Reading substitutions in a minibinder against a sirohydrochlorin ferrochelatase

The surface this binder covers, on sirohydrochlorin ferrochelatase from Rhodobacterales, consists mostly of loops, with short stretches of helix beside them. It mixes aromatic and aliphatic side chains with histidines, arginines and a run rich in glycine and serine. The 81-residue minibinder meets it with its first helix, the loop that follows, and parts of its strands and a later loop.

Target sequence: MDHIDALIVSHGQPSLPDPAEAALADYVTKVQAHMPDLRLGSATLARPGSLEAQLAKMSPGAVVYPLFMSDGWFVRTCLAGRLGDAPYAVMTPFGMDPALPGLAAAGLRAEGWNDGDPLLLVAHGSGSGRHAPARATYDFADLLAAALSDAAISVGFLEQSPTIPEVAKALPDNILCLPFFAMEGDHVREDVHEELGACAFKGRLLPVISQLPGVDAMVAAAISAELTGARKAASA

Starting binder: MTDEEFKEAVFIMMSRVFSEDDDDEVIYPSYEELEEDKYRIIVKVLSKDEDGEESIYYYRFDYNIKLDPRNPDIDSEEIEE

In silico complex, binder last:
Amino acid sequence: MDHIDALIVSHGQPSLPDPAEAALADYVTKVQAHMPDLRLGSATLARPGSLEAQLAKMSPGAVVYPLFMSDGWFVRTCLAGRLGDAPYAVMTPFGMDPALPGLAAAGLRAEGWNDGDPLLLVAHGSGSGRHAPARATYDFADLLAAALSDAAISVGFLEQSPTIPEVAKALPDNILCLPFFAMEGDHVREDVHEELGACAFKGRLLPVISQLPGVDAMVAAAISAELTGARKAASA
Amino acid sequence: MTDEEFKEAVFIMMSRVFSEDDDDEVIYPSYEELEEDKYRIIVKVLSKDEDGEESIYYYRFDYNIKLDPRNPDIDSEEIEE
Repeated sequence: MDHIDALIVSHGQPSLPDPAEAALADYVTKVQAHMPDLRLGSATLARPGSLEAQLAKMSPGAVVYPLFMSDGWFVRTCLAGRLGDAPYAVMTPFGMDPALPGLAAAGLRAEGWNDGDPLLLVAHGSGSGRHAPARATYDFADLLAAALSDAAISVGFLEQSPTIPEVAKALPDNILCLPFFAMEGDHVREDVHEELGACAFKGRLLPVISQLPGVDAMVAAAISAELTGARKAASA
Repeated sequence: MTDEEFKEAVFIMMSRVFSEDDDDEVIYPSYEELEEDKYRIIVKVLSKDEDGEESIYYYRFDYNIKLDPRNPDIDSEEIEE
């Protein structure tokens, strides 16, 4: 019987779920390549039934990995609610992994970022006008700046002030732009490109943070560590 | 509307107003049928600031079940209770 040892879950795209499901599955194959002795599954919250179909395949002691930037409402309430009484631990979300700022810094340096260079960090923000999404982005920016020798990091948002065009207009032409997103969905492809185009952005838009070198291995390492702990507890 | 349809509608509506980083709490979502196939969903949100002070706000979503439920043309508004 085929079973899965860990289920990687992302938000997905409610308006067009199937491409987001496929994109997540593709990313999970990169994570899976680091884990030849384990089986990974994938599901988005946005596709009805997708999560439940994967849960039916989970082995005893399997875990759920939230491929999210934080443990906000979608993780603590939506994901948890759809899991119900299922006995699977929900891991710390992707964006909260303490190894992520260092890997992001290393990826930026590999792309040509040097000490003293500025950086543009872009994120979704909140359409509701609430401050929590900005706070999480700025908290990550602080950690990343420390890893980049106290870099000057400018932050721009899709759905709140300061907007991407407002911030990008004041920046040098040859700047790196890092998207603070777990998955490269339509928001990144369409919305970020549109906002950067609106201000004639001349810098380089990097892949989303999950695609930076070594980040898929970070995800694999976190899952492996959690499963090792879960198996020890079950054996005791 | 079935419980599954209602939960899905709330997820879609909240996906429009929340980002992944929102840690606000959704409380007491409800709906009423305004007319045939047209519904109003009210979502109560509890938000905490950095000092732990709580505030409550409401979102109204008017939704037609006969339209595209995955990408609805939603008339939405933050409202007072």

Nothing here is measured: the structures and all effects on binding are computed. Each candidate is made from the incumbent, the best design so far, and compared with it. Substitutions are always in the binder.

1. Phe11 goes to Leu and Glu78 to Gln. Phe11, on the first helix, sits against target His11, Pro14, Leu45, Ala46 and Phe74, while Glu78, on the last strand, forms a salt bridge with target Arg130. The calculation strongly disfavors the pair. Leu11 lies against target Trp73 instead, the salt bridge is gone, and binder Ser15 loses its hydrogen bond to target His11. Leucine may fill the ring's place poorly, but either substitution could be responsible.

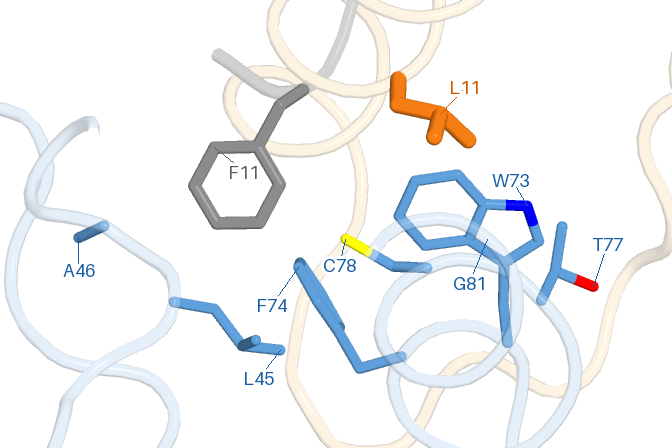
Phe11 to Leu near target Leu45, Ala46, Trp73 and Phe74, with the old side chain gray, the new one orange and target residues blue. Only one of the repeated predictions is pictured each time, with dashes for its possible hydrogen bonds; the discussion ignores those that don't recur across predictions.

2. Asp21 becomes Asn and Lys48 becomes Tyr. Asp21, in the loop after the first helix, hydrogen-bonds to target Ser70 and touches Pro133; Lys48, on the third strand, has no consistent partner. The candidate ranks about level, so the incumbent stays. Asn21 bonds to target Ser70 through backbone and meets Met69 and Phe180, while Tyr48 only grazes Ala132. The charge at 21 seems dispensable in this setting.

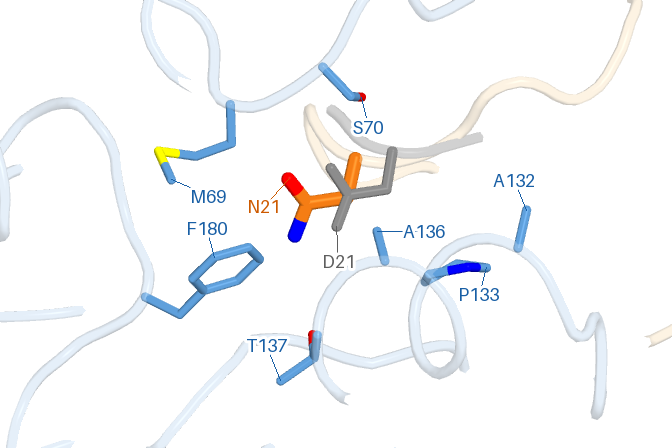
Asp21 to Asn, with target Met69, Ser70, Pro133 and Phe180.

3. Next come Phe11 to Met and Asp23 to Tyr. Phe11 occupies the patch around target Leu45 and Phe74, and the loop residue Asp23 has a backbone hydrogen bond with target Arg76. Binding is predicted to be greatly impaired. The model cannot place this binder with confidence, so there are no new contacts to interpret. Losing the ring is a plausible cause, though the bulky tyrosine could also matter.

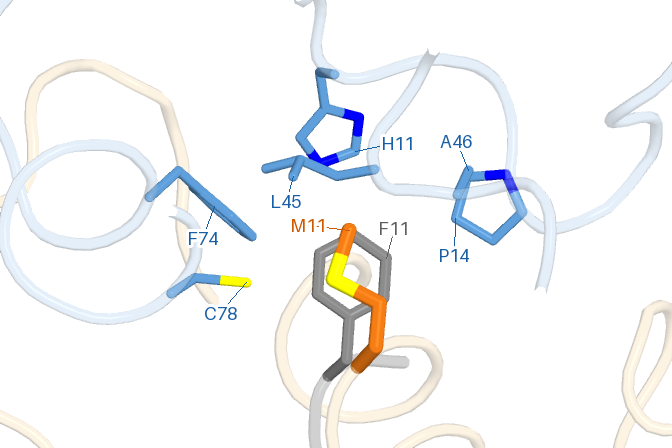
Phe11 to Met, with target His11, Pro14, Leu45, Ala46 and Phe74.

4. Glu20 to Gln is tried alone. This loop glutamate lies against target Phe68, bonds to the backbone of Met69 and has a backbone hydrogen bond with Ser70. Predicted binding is essentially unchanged, and the substitution is not kept. Gln20 rests against target His11 and Phe68 without those hydrogen bonds, suggesting that a side chain of similar shape can serve without the charge.

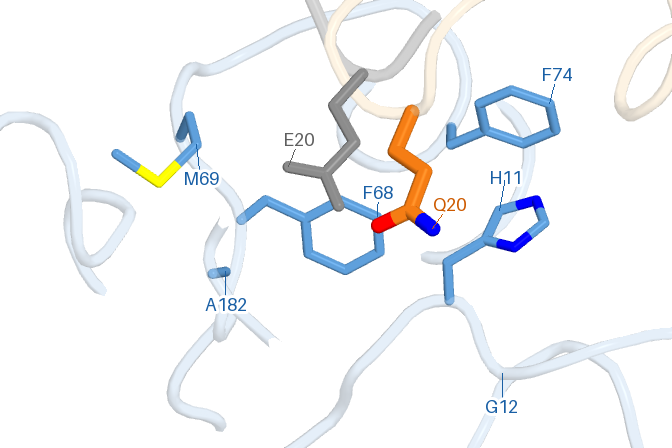
Glu20 to Gln, with target His11, Phe68, Met69 and Phe74.

5. Phe11 to Gln is paired with Asp21 to Ser, replacing the ring beside target Leu45 and Phe74 and the acid that bonds to target Ser70. This candidate ranks far lower, and no reliable arrangement of the complex emerges. A polar amide is probably ill suited to that largely nonpolar patch, but its effect cannot be separated from the serine's.

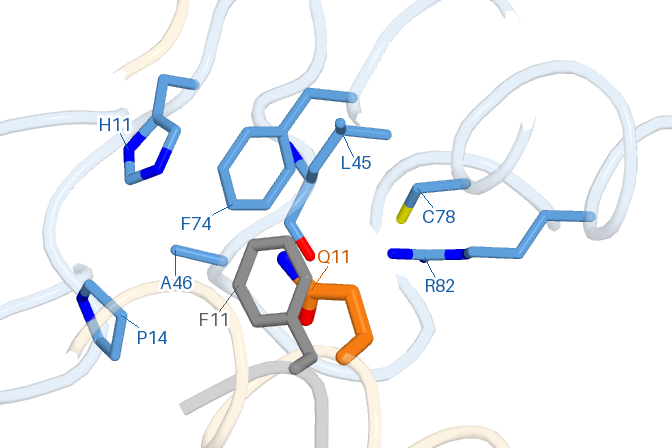
Phe11 to Gln, with target His11, Leu45, Ala46, Phe74 and Cys78.

6. The first helix takes Ile12 to Val and Met14 to Gln. Ile12 only brushes target Pro14, whereas Met14 leans on target Trp73. The pair is heavily disfavored by the calculation. Val12 remains marginal, Gln14 touches target Trp73 and Phe74, and binder Phe18 loses contact with that Phe74. An amide against aromatic rings may be costly to desolvate, which makes Gln14 the likelier culprit, although it is not tested alone.

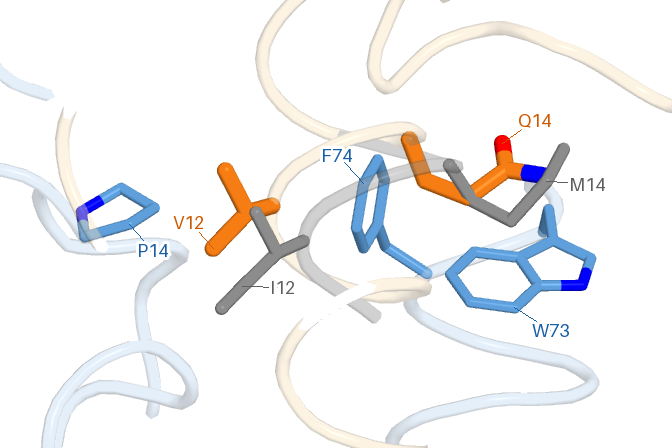
Met14 to Gln and Ile12 to Val, with target Pro14, Trp73 and Phe74.

7. Phe18, just past the first helix and in contact with target Trp73 and Phe74, becomes Ser. The ranking hardly moves, and the incumbent stands. Ser18 makes only glancing contact, but binder Met14 now reaches target Phe74 and binder Phe11 reaches target Cys78. These neighbors may compensate for the missing ring.

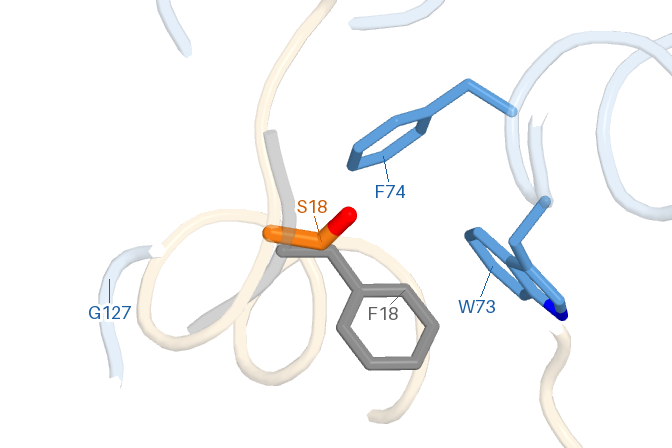
Phe18 to Ser, with target Trp73, Phe74 and Gly127.

8. Glu78 to Leu replaces the salt-bridge partner of target Arg130. The calculation neither favors nor disfavors it, so it is not carried forward. Leu78 merely skims target Ser128 and Gly129. The bridge appears to contribute little here, perhaps because water competes for it, and that points toward Phe11 to Leu as the main problem in candidate 1.

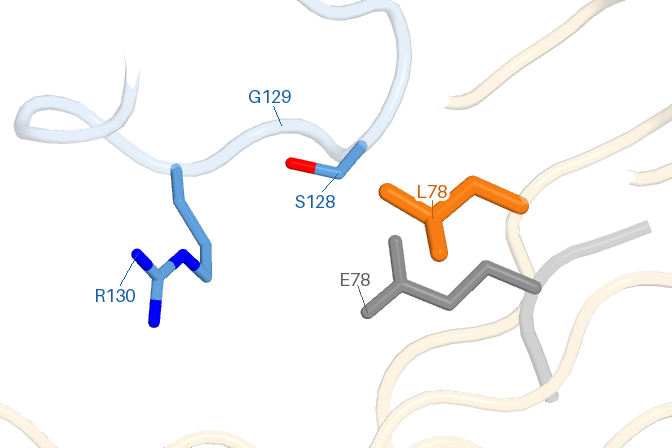
Glu78 to Leu, with target Ser128, Gly129 and Arg130.

9. Phe11 to Asn is the sole substitution, at the position facing target His11, Pro14, Leu45, Ala46 and Phe74. It is predicted to impair binding severely. Asn11 has just faint contact with target Trp73 and Cys78. Binder Ser15 loses its hydrogen bond to target His11, and binder Arg70 loses its bonds to the backbone of target Pro14 and Ala46. The ring seems both to fill the patch and to position the binder for these polar contacts.

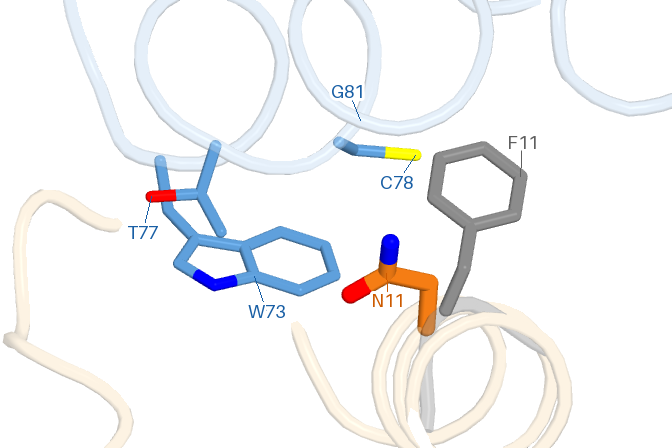
Phe11 to Asn, with the old binder overlaid on the new pose beside target Trp73, Thr77, Cys78 and Gly81.

10. Asp23 changes to Ile and Tyr57 to Phe. Asp23 has its backbone hydrogen bond with target Arg76, and Tyr57, on the fourth strand, touches target Arg130. The candidate ranks higher and becomes the incumbent, carrying both substitutions forward. Ile23 lies against target Trp73 and bonds to it backbone to backbone, while Phe57 meets target Ser128 and His131. Binder Ser19 gains contacts with target Gly125 and Ser126, as binder Phe18 leaves the target's Trp73 and Phe74. A nonpolar side chain plausibly suits the tryptophan better than an acid, but the credit belongs to the pair.

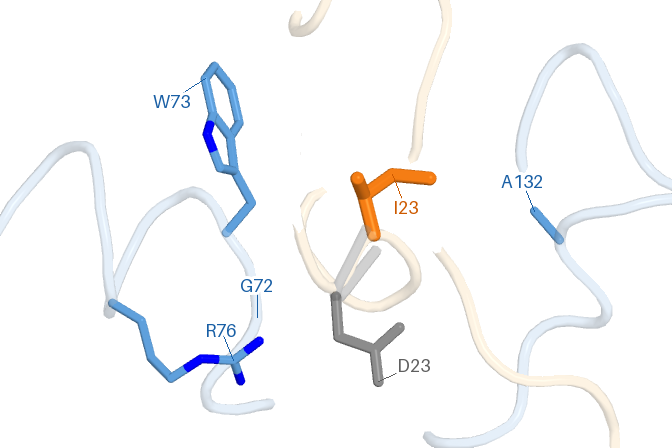
Asp23 to Ile, with target Gly72, Trp73, Arg76 and Ala132.

11. Phe57 returns to Tyr, together with Arg70 to Ala. Phe57 contacts target Ser128 and His131; Arg70, in a later binder loop, bonds to the backbone of target Pro14 and Ala46 and touches Pro48. The calculation disfavors this combination. Tyr57 keeps only target His131, and Ala70 has just a main-chain hydrogen bond with target Ser15. Alanine cannot replace arginine's long reach to backbone carbonyls, a likely cost, though the restored hydroxyl may contribute too.

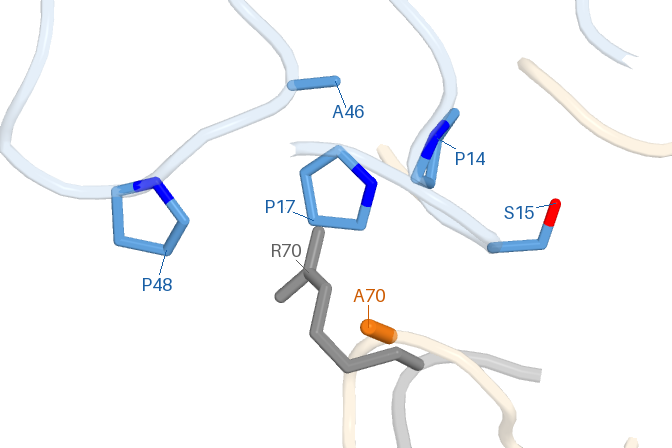
Arg70 to Ala, with target Pro14, Ser15, Ala46 and Pro48.

12. Asn71 and Glu78 both become Ile. The loop residue Asn71 touches target Ser15, and in this incumbent Glu78 hydrogen-bonds to target His131 as well as pairing with Arg130. The result ranks lower. Neither isoleucine makes more than slight contact, and binder Ser19 loses target Gly125 and Ser126. Since leucine at 78 is tolerated in candidate 8, the cost may come from position 71 or from the glutamate's added role with target His131.

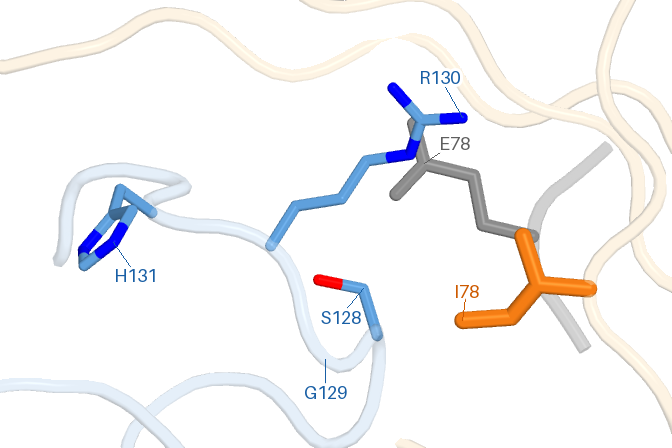
Glu78 to Ile, with target Ser128, Gly129, Arg130 and His131.

13. Phe11 to Met now accompanies Asp21 to Trp. Phe11 holds its usual patch plus target Cys78, while Asp21 touches target Met69 and Ala136 and has a backbone bond with Ser70. Binding is predicted to suffer. The binder adopts a different pose, with Met11 against target Trp73, Thr77, Cys78, Gly81 and Arg82, and Trp21 against His124. Flexible methionine may not hold the helix as the ring does, though the large tryptophan could also drive the shift.

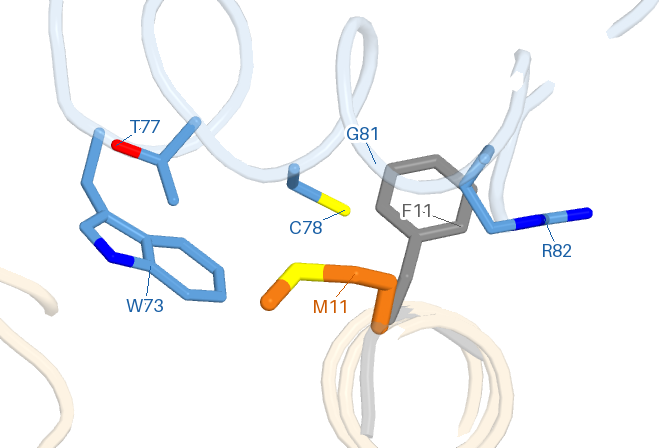
Phe11 to Met, with the old binder overlaid on the new pose beside target Trp73, Thr77, Cys78 and Arg82.

14. Glu8, on the first helix and only lightly touching target Pro48, becomes Phe. The calculation disfavors it by a wide margin. Phe8 does settle against target Ala46 and Pro48, but binder Ser19 loses its bond to target Ser126, binder Asn71 leaves target Ser15, and binder Glu78 loses its bond to target His131. Added bulk at this edge may nudge the rest of the interface out of register.

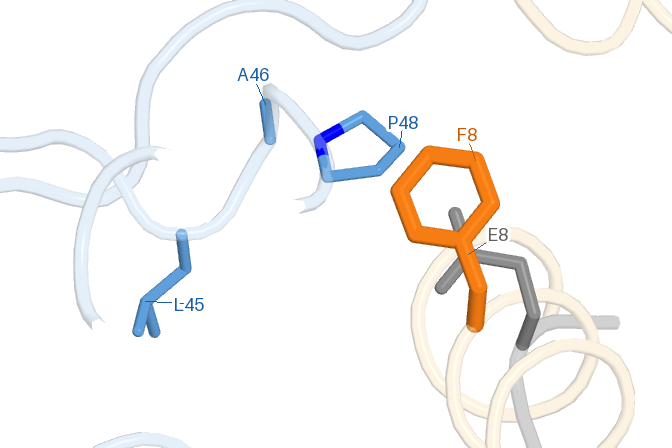
Glu8 to Phe, with target Leu45, Ala46 and Pro48.

15. Ile23 to Val shortens the side chain lying against target Trp73, where the two backbones also share a hydrogen bond. The substitution is predicted to improve binding, and this candidate takes over as the incumbent. Val23 preserves both interactions, and binder Asp22 gains hydrogen bonds to the backbone of target Arg135 and Ala136. The smaller branched side chain probably lets the loop seat better while still covering the tryptophan.

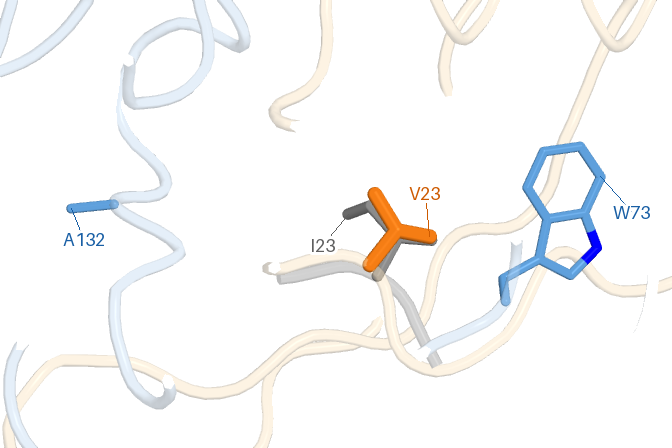
Ile23 to Val, with target Trp73 and Ala132.

16. Glu8 to Phe is combined with Leu67 to Lys. Glu8 again just grazes target Pro48, and the loop residue Leu67 has no lasting contact with the target. The candidate falls far below the incumbent in rank. Phe8 meets target Ala46 and Pro48, Lys67 finds no partner, and hydrogen bonds are lost from binder Ser19 to target Gly125 and from binder Asp21 to target Met69 and Ser70. Given candidate 14, Phe8 could account for this by itself.

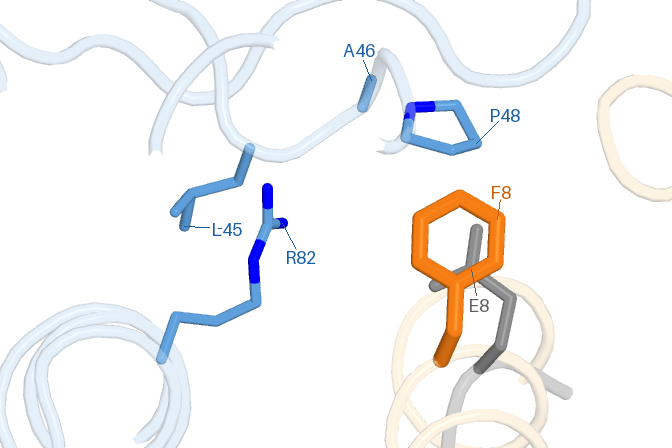
Glu8 to Phe, with target Leu45, Ala46, Pro48 and Arg82.

17. Arg16 to Glu, on the first helix, comes with Asp68 to Arg, in a loop. Neither original residue regularly touches the target. A large impairment of binding is predicted. The new residues stay off the target too, yet binder Phe18, Lys48 and Tyr59 lose contacts with target Ser126, Arg135 and Gly127, respectively. Direct contacts do not explain the result; the charge reversals might disturb the binder's own structure.

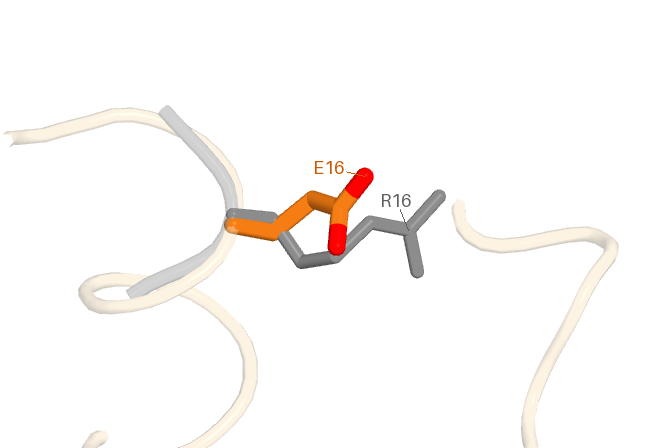
Arg16 to Glu, with no target residue near enough to draw.

18. Phe18 goes to Ala and Val45 to Ile. Phe18 now lies against target Ser126 and Ser128, while Val45, on the third strand, has no regular target partner. The calculation comes out strongly against the pair. Ala18 makes only weak contacts, and Ile45 stays clear of the target. Binder Val17 loses target Gly127, and binder Asp21 loses hydrogen bonds to target Met69 and Ser70. Serine at 18 is tolerated in the starting design, so the ring may matter more in its new location, or Ile45 may strain the fold.

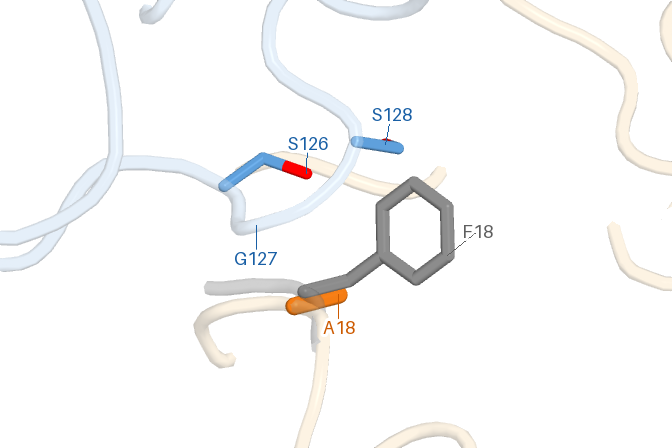
Phe18 to Ala, with target Ser126, Gly127 and Ser128.

The best design overall is candidate 15. It differs from the start by Asp23 to Val and Tyr57 to Phe, ranks far higher, and has a confidently predicted interface.

Final binder: MTDEEFKEAVFIMMSRVFSEDDVDEVIYPSYEELEEDKYRIIVKVLSKDEDGEESIFYYRFDYNIKLDPRNPDIDSEEIEE

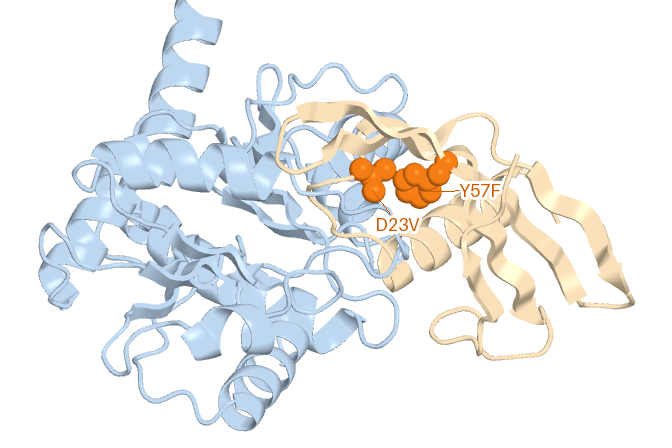
The final complex, with the target pale blue, the binder pale orange and side chains that differ from the start as orange spheres.

For this target, the predictions favor an aromatic anchor at binder position 11, set against target His11, Leu45, Ala46 and Phe74. Every candidate that replaces Phe11 ranks lower, although only asparagine is tried alone. Target Trp73 appears to want nonpolar company, supplied by binder Val10, Met14, Val23 and Val26, with valine preferred to isoleucine at 23.

Binder Phe18 and Phe57 lie against the target loop around Ser128, and binder Arg70 reaches the backbone of target Pro14 and Ala46. Keeping these residues is the safer choice, though the evidence comes from paired substitutions. Binder residues 19 to 23 supply hydrogen bonds largely involving backbone, so the loop's fit probably matters more than any one charge. The acids at 20, 21 and 78 can each be replaced in the starting design with little predicted change.

The things to avoid are a small polar residue at 11, phenylalanine at 8, and probably a polar residue at 14. Positions off the interface also deserve caution, since reversing the charges at 16 and 68 together is strongly disfavored.